# Antibody Fv mutations at the interface with a Marinobacterium DUF2845 protein

The target was a DUF2845 domain-containing protein from Marinobacterium stanieri, possibly represented here by a single domain.

Target sequence: MRLVTAVSTAILAAAVSLPATAASVRIDNKIISTGKPASELSSLGRRTYSEMGRVCKRPSNSSCSDSRSGWGRIYQFSKDGRSFTAHVYDGTIVYIKENR

Starting Fv sequence: VH: DVQLQESGPSLVKPSQTLSLTCSVTGDSISRTPWSWIRKFPGNRLEYMGYVYDKGITVYNPSLKSRISITRDTSKNQYYLDLNSVTTEDTATYYCANYGLDYWGQGTLVTVSA VL: DIVLTQSPATLSVTPGNSVSLSCRASQSVIDELHWYQQKSHESPRLLIKFASQRESGIPSRFSGSGSGTDFTLSINSVETEDFGMYFCQQALGNVLTFGGGTKLEIK

In silico complex, binder last:
């Protein structure tokens, strides 16, 4: 079910605010999710790319405003022909996806 | 090539504010974080914090109530203010880029009455 | 905070011999562990980045290994210019931390 109906401001009592802020990937019967320590990224195989840059401070499945951004790590990983992107802020995974 | 140079007083009295300047040449300070680090007598290094784009800062929690790092991009300089110093703040102070691969020469600041 | 524990605190060696310096992290830093040398009256100098990548201009007798929580800096055939302090540093957290250092001195 999409929660993109523009239910503007009512926001939101406690009801259904969405785990849209958490993203995950599955590999080898493990789930690696945003909000977890960056050390869990070792399950994604070999790191093929590392750069410092602007990332979101909190778990996100999309871009964030400058005021919600900070200086963190941008990684890519490869395992068994699969490829993944992850961002890390202050030791925490704040973005993760499998690359197509 | 990137060069950093610390400047400021070498002697500060207890309870005063320690204020230092880092002058940077060979790179712009506007787009990446820039750091302050200090080395205590006895060779312990402490990362103090950094200033980043739009004046965003990250500070070592042990210093959070006393530290301020600011910048002036038009002068390509950034600054350390450490309030309410004690003799335990006596150290050599270094400025450095975010990757800590370029450091200034360091400046010894002594805090004594 | 991520605590880095270096050992030994002091290491006495005769030039020409080889040594290993240890750094242990209180939690995994993956490979975001870097090694610095600091000689008397000088600024720290980056030797090894990302646990094992020697910085440009650093002699090949320096090498780094390890990942996660246990890291080693090795110096093969120590030369007289190598005496001084050695620090490990993690860069995974926002607040960077350094190990307590190992003093390498002539035996």

The site comprised a set of target strands bearing Arg47, Met52, Arg54, Trp71, Arg73, Tyr75 and Tyr89, bordered by helical Ala38 and Ser39 and by loops carrying Asp66 and Asp90. In the starting model, the heavy chain gathered around Trp71, while the light chain formed salt bridges with Arg47 and Arg73 and reached Tyr89 and Asp90.

All structures and binding effects described here were computed predictions, not experimental measurements. Each design was compared with the parent sequence, meaning the best design up to that point. Residues are numbered sequentially along each chain, without antibody-specific numbering.

## CDR-L3 and the Tyr89–Asp90 edge

Light-chain N94E replaced a CDR-L3 asparagine that packed against target Tyr89 and Asp90 and hydrogen-bonded to both. The design ranked better and became the parent sequence. Glu94 kept the packing, the Tyr89 bond and its own backbone bond to Asp90, but lost the bond to the Asp90 backbone and brought two negative charges close together. Light-chain Leu92 meanwhile shifted its packing from target Ala38 to Gly91. These contacts did not readily explain the gain.

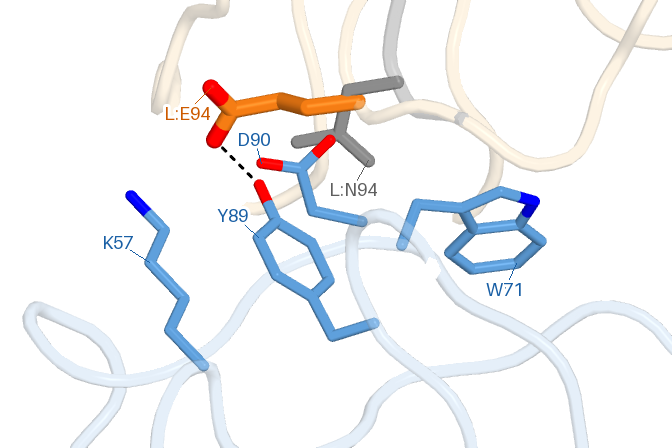
Light-chain N94E is shown with the old side chain in gray, the new one in orange, and target Lys57, Trp71, Tyr89 and Asp90 in blue. Each close-up shows one of several predicted models, with close polar atoms joined by dashes; the discussion ignores those that don't recur across predictions.

Heavy-chain R31Y was combined with light-chain E94W, replacing an arginine that only grazed target Trp71 and the glutamate bonded to Tyr89. The pair was expected to reduce affinity greatly. Tyr31 remained peripheral, and Trp94 held Asp90 but lost Tyr89. Heavy-chain Tyr50 gained contacts with Trp71, whereas heavy-chain Tyr52 left target Arg54 and heavy-chain Lys54 approached that like-charged residue. Losing Tyr89 may have mattered, although neither mutation was tested alone.

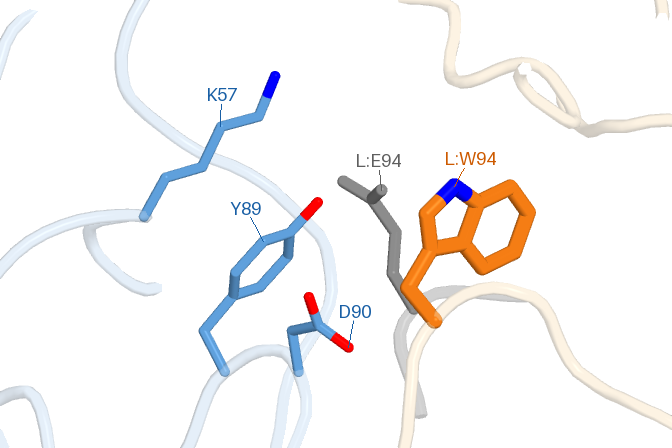
Light-chain E94W is shown with target Lys57, Tyr89 and Asp90.

## CDR-H2 and the light-chain loops

Heavy-chain Y50T removed a CDR-H2 ring that lay in marginal contact with target Trp71 and Tyr89. This design ranked far worse, and its binding geometry could not be predicted reliably. The tyrosine may have filled space or supported neighboring loops in a way that a small threonine could not.

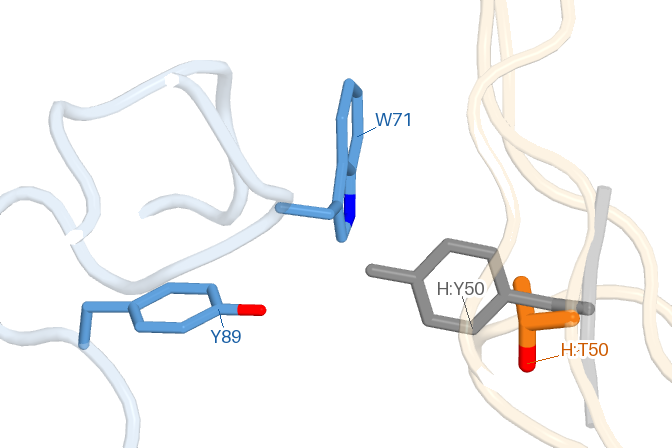
Heavy-chain Y50T is shown near target Trp71 and Tyr89, with the variant laid onto the earlier design's pose.

Light-chain I30T/E94Y altered both the CDR-L1 isoleucine resting on target Ala38 and Ser39 and the glutamate at Tyr89 and Asp90. A large reduction in affinity was expected, and no dependable complex emerged. Less nonpolar surface against the helix or a poorly fitting ring at position 94 could each have contributed.

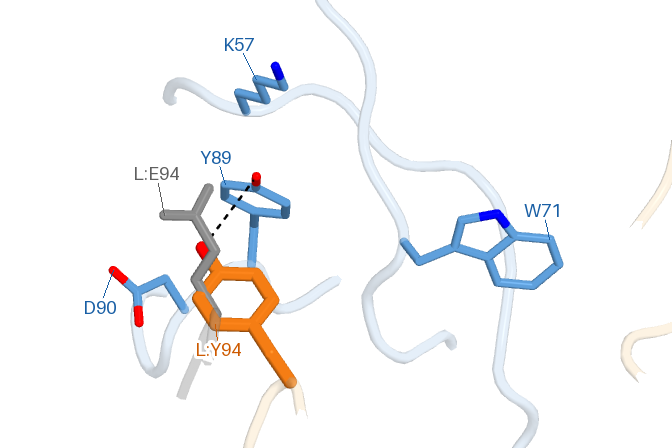
Light-chain E94Y is shown with target Lys57, Trp71, Tyr89 and Asp90.

In light-chain S28Q/E94S, a serine at the fringe of target Ser39 was lengthened and the Tyr89-bonded glutamate was shortened. The result ranked far below the parent sequence. Gln28 packed against Ser39, light-chain residues 30 to 32 gained contacts, and Ser94 hydrogen-bonded to Asp90. However, the Tyr89 contact disappeared, along with the backbone bond between light-chain Leu92 and target Gly91 and the packing of heavy-chain Tyr52 on Arg54. The additions apparently did not offset these losses.

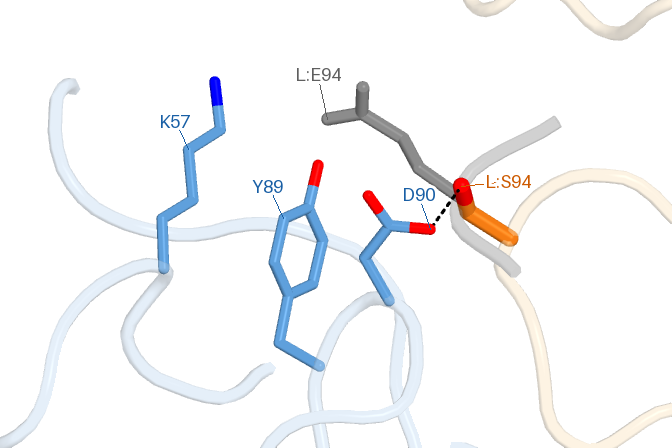
Light-chain E94S is shown with target Lys57, Tyr89 and Asp90.

Light-chain E94K reversed the charge of the residue bonded to target Tyr89 and lying beside Asp90. It was expected to reduce affinity sharply, and the placement of the Fv became uncertain. Although lysine could in principle pair with Asp90, it cannot accept a hydrogen bond from Tyr89 as asparagine and glutamate can, which may have been more important.

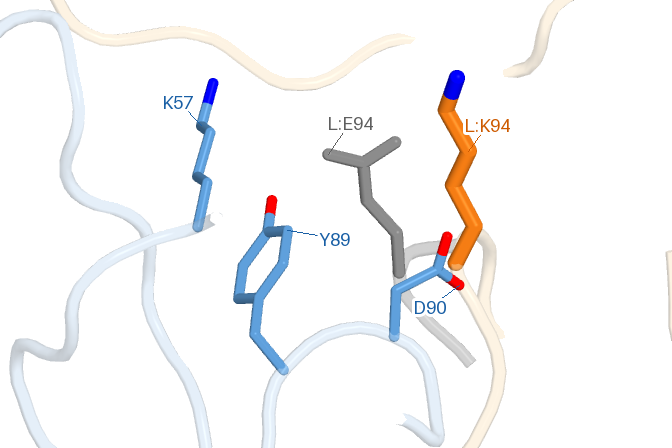
Light-chain E94K is shown near target Lys57, Tyr89 and Asp90, with the variant laid onto the earlier design's pose.

## Heavy-chain loops facing Asp66 and Trp71

Heavy-chain G55R added a side chain at a CDR-H2 position that had no consistent contact with the target. The mutation was expected to enhance affinity and joined light-chain N94E in the parent sequence. Arg55 packed against target Asp66. A long, positive side chain plausibly suited this acidic loop, although no salt bridge was evident.

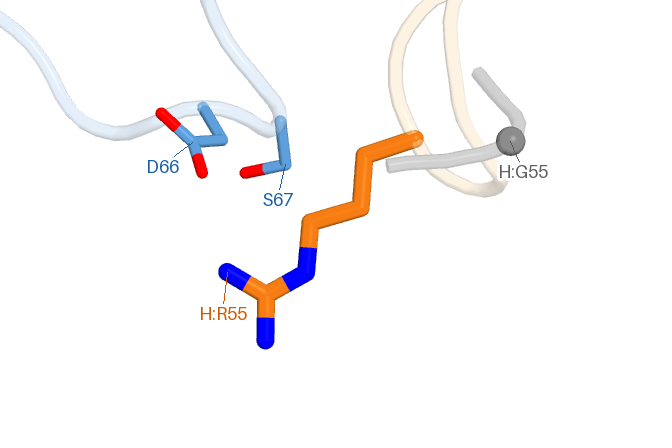
Heavy-chain G55R is shown near target Asp66 and Ser67, with the old binder laid onto the new pose.

Heavy-chain P33L replaced the CDR-H1 proline that lay against target Trp71. The design ranked much worse and yielded no trustworthy docking geometry. Proline offers a compact surface to an indole ring and also restrains the backbone, and the larger, more flexible leucine may have compromised either role.

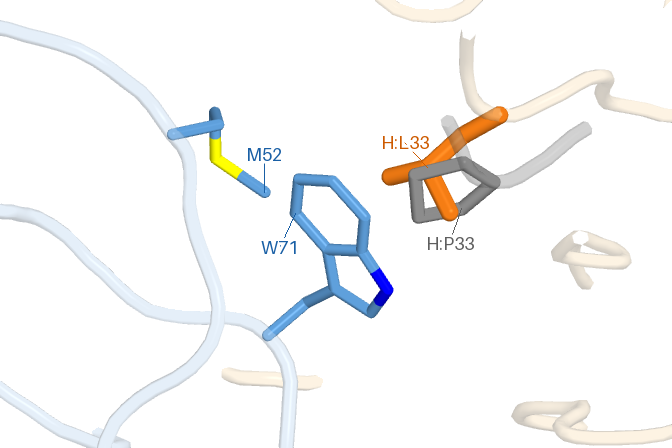
Heavy-chain P33L is shown with target Met52 and Trp71.

Heavy-chain Y50L exchanged Tyr50, which packed on target Trp71 in this parent sequence, for an aliphatic residue. Affinity was expected to fall substantially. Leu50 made no persistent target contact, and heavy-chain Thr32 also lost its packing on Trp71. Together with Y50T, this suggested that the size or shape of the aromatic ring helped organize the surface around the tryptophan.

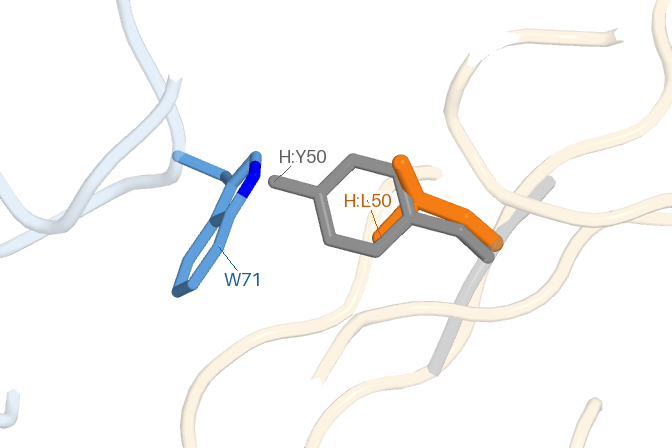
Heavy-chain Y50L is shown with target Trp71.

Heavy-chain R31K conserved the positive charge of a residue that only brushed target Trp71. It ranked about level with the parent sequence and was not retained. Lys31 was equally peripheral, which probably explained the neutral result.

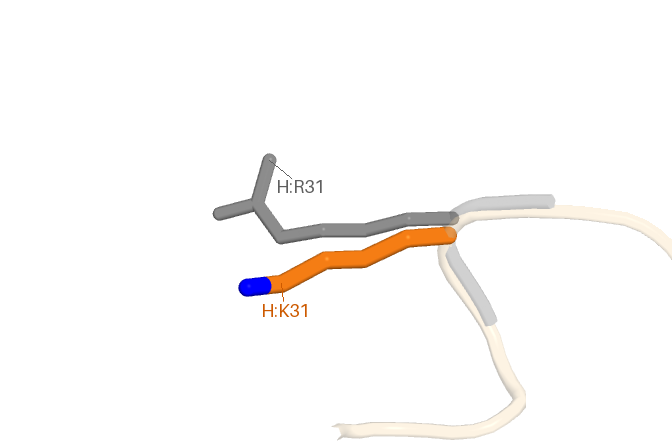
Heavy-chain R31K is shown, with no target residue close enough to be drawn.

## CDR-L3 and CDR-H2 at the flanks of the site

Light-chain E94P replaced the glutamate that bonded to target Tyr89 through its side chain and to Asp90 through its backbone. The design ranked far worse, with no well-defined bound arrangement. Proline has neither a polar side chain nor a backbone amide hydrogen, so it could have disrupted both bonds as well as the loop's shape.

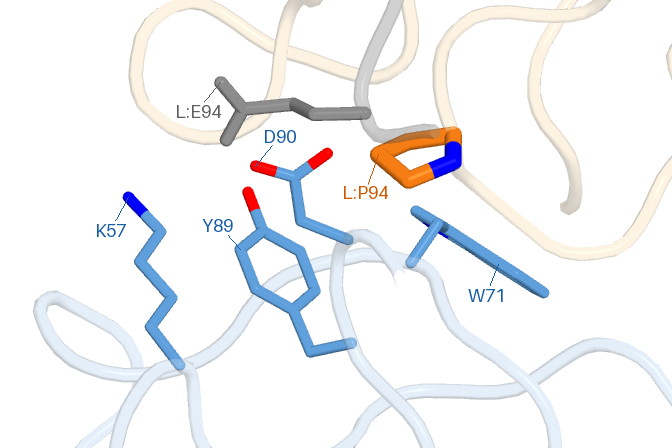
Light-chain E94P is shown with target Lys57, Trp71, Tyr89 and Asp90.

Heavy-chain Y52F/I56Y changed a tyrosine packed on target Trp71 and an isoleucine packed on Arg54 and Ser69. These mutations were expected to reduce affinity. Phe52 still lay against Trp71, while Tyr56 kept the isoleucine's partners, added Asp66 and Gly70, and hydrogen-bonded to the Asp66 backbone. The broader contacts did not account for the decline, which could not be assigned to either mutation.

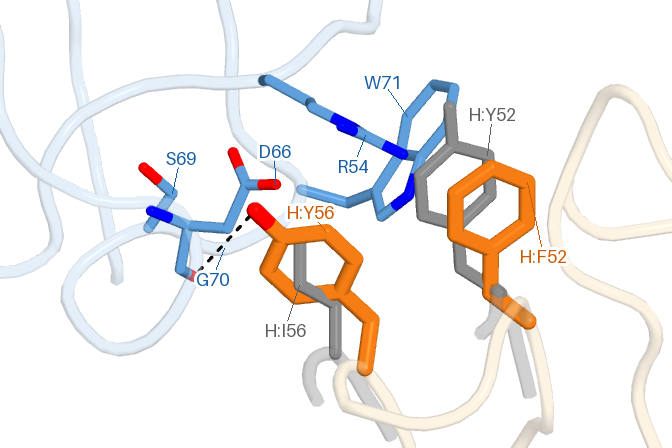
Heavy-chain Y52F/I56Y is shown with target Arg54, Asp66, Ser69, Gly70 and Trp71.

Light-chain G93L/E94N enlarged a glycine that skirted target Asp90 and returned the glutamate at Tyr89 and Asp90 to the original asparagine. This design ranked better and became the parent sequence, retaining heavy-chain G55R. Leu93 made only glancing contact with Asp90 and Gly91. Asn94 kept the Tyr89 bond, restored the bond to the Asp90 backbone and removed the like-charge pairing. Farther away, heavy-chain Tyr98 gained hydrogen bonds to target Arg73 and the Trp71 backbone, and light-chain Glu32 packed on Tyr75. The pair may have seated the Fv more favorably, but their contributions were not separated, and glutamate had outranked asparagine in the starting background.

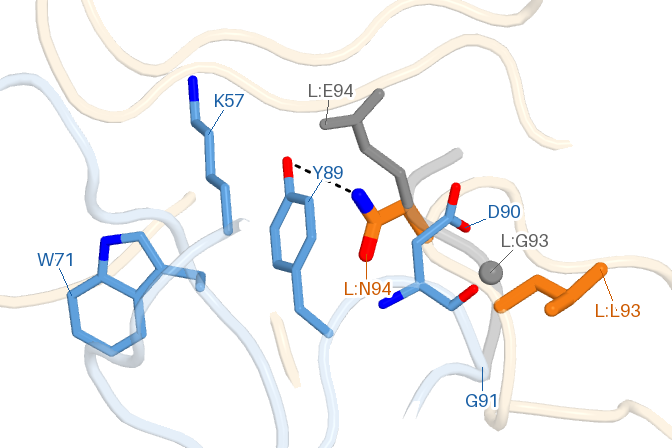
Light-chain G93L/E94N is shown with target Lys57, Trp71, Tyr89, Asp90 and Gly91.

Heavy-chain R55D reversed the charge of an arginine that now only lightly contacted target Asp66 and Ser67. Reduced affinity was expected. Asp55 instead grazed target Lys57, and heavy-chain Tyr52 gained a hydrogen bond to Arg54. Lost contacts included heavy-chain Ile56 with Arg54, heavy-chain Tyr98 with the Trp71 backbone, and light-chain Phe50 with Arg47. Consistent with G55R, a positive charge appeared to suit the vicinity of Asp66 better than a negative one.

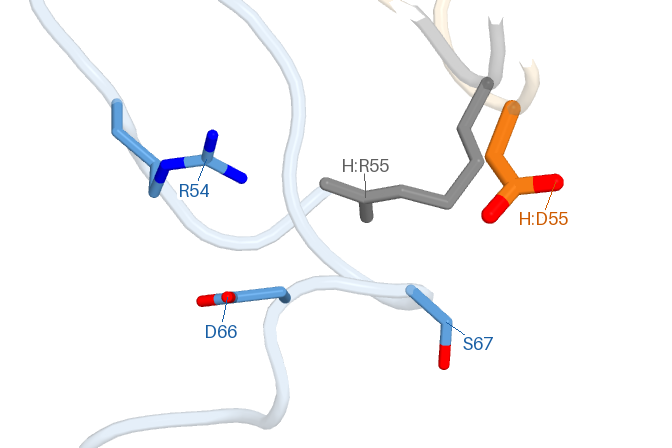
Heavy-chain R55D is shown with target Arg54, Asp66 and Ser67.

Light-chain S28D/N94T replaced the serine bordering target Ser39 and the asparagine bonded to Tyr89 and Asp90. It ranked worse than the parent sequence. Asp28 packed on Ser39, and Thr94 bonded to Asp90 and packed on Tyr89 without hydrogen-bonding to it. Light-chain Phe50 and Leu93 gained packing, but heavy-chain Ile56 lost target Arg54, heavy-chain Tyr98 lost its Arg73 bond, and light-chain Glu32 no longer packed on Tyr75. The missing Tyr89 bond was again a plausible cause, though not an isolated one.

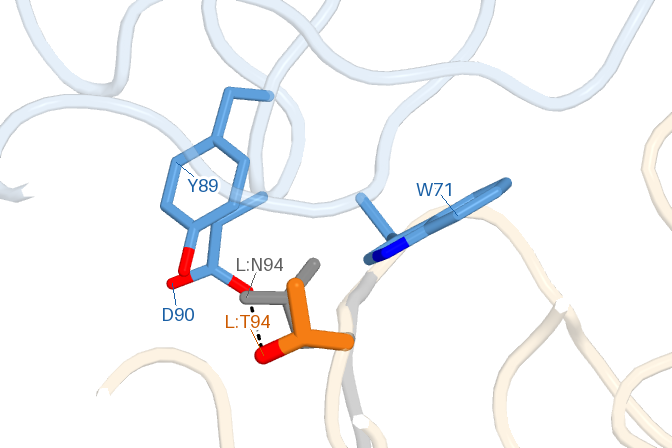
Light-chain N94T is shown with target Trp71, Tyr89 and Asp90.

## The interface as a whole

The best design carried heavy-chain G55R and light-chain G93L, with light-chain position 94 restored to asparagine. It ranked far better than the starting Fv, and its interface was predicted with moderate confidence.

Final Fv sequence: VH: DVQLQESGPSLVKPSQTLSLTCSVTGDSISRTPWSWIRKFPGNRLEYMGYVYDKRITVYNPSLKSRISITRDTSKNQYYLDLNSVTTEDTATYYCANYGLDYWGQGTLVTVSA VL: DIVLTQSPATLSVTPGNSVSLSCRASQSVIDELHWYQQKSHESPRLLIKFASQRESGIPSRFSGSGSGTDFTLSINSVETEDFGMYFCQQALLNVLTFGGGTKLEIK

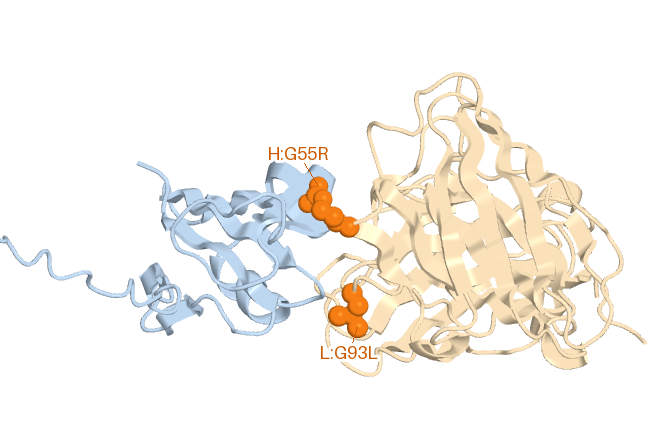
The whole final complex is shown with the target in pale blue, the binder in pale orange, and side chains that differ from the start as orange spheres.

The predictions favored a close-fitting surface around target Trp71, formed by heavy-chain Thr32, Pro33, Tyr52 and Tyr98 and apparently supported by Tyr50. At target Tyr89 and Asp90, they favored asparagine or glutamate at light-chain position 94, the only residues tried that hydrogen-bonded to Tyr89. Arginine was preferred at heavy-chain position 55 near Asp66, and leucine at light-chain position 93 was favorable in combination with Asn94. Acidic light-chain Asp31 and Glu32 paired with target Arg47 and Arg73, and light-chain Ile30 and Leu92 covered Ala38, although none of these four was tested individually.

The predictions argued against threonine or leucine at heavy-chain position 50, leucine at heavy-chain 33, aspartate at heavy-chain 55, and lysine or proline at light-chain 94. Aromatic or short hydroxyl side chains at position 94 also fared poorly, though only paired mutations tested them. Overall, they favored preserving the Trp71 packing and the Tyr89 hydrogen bond over simply adding contacts at the rim.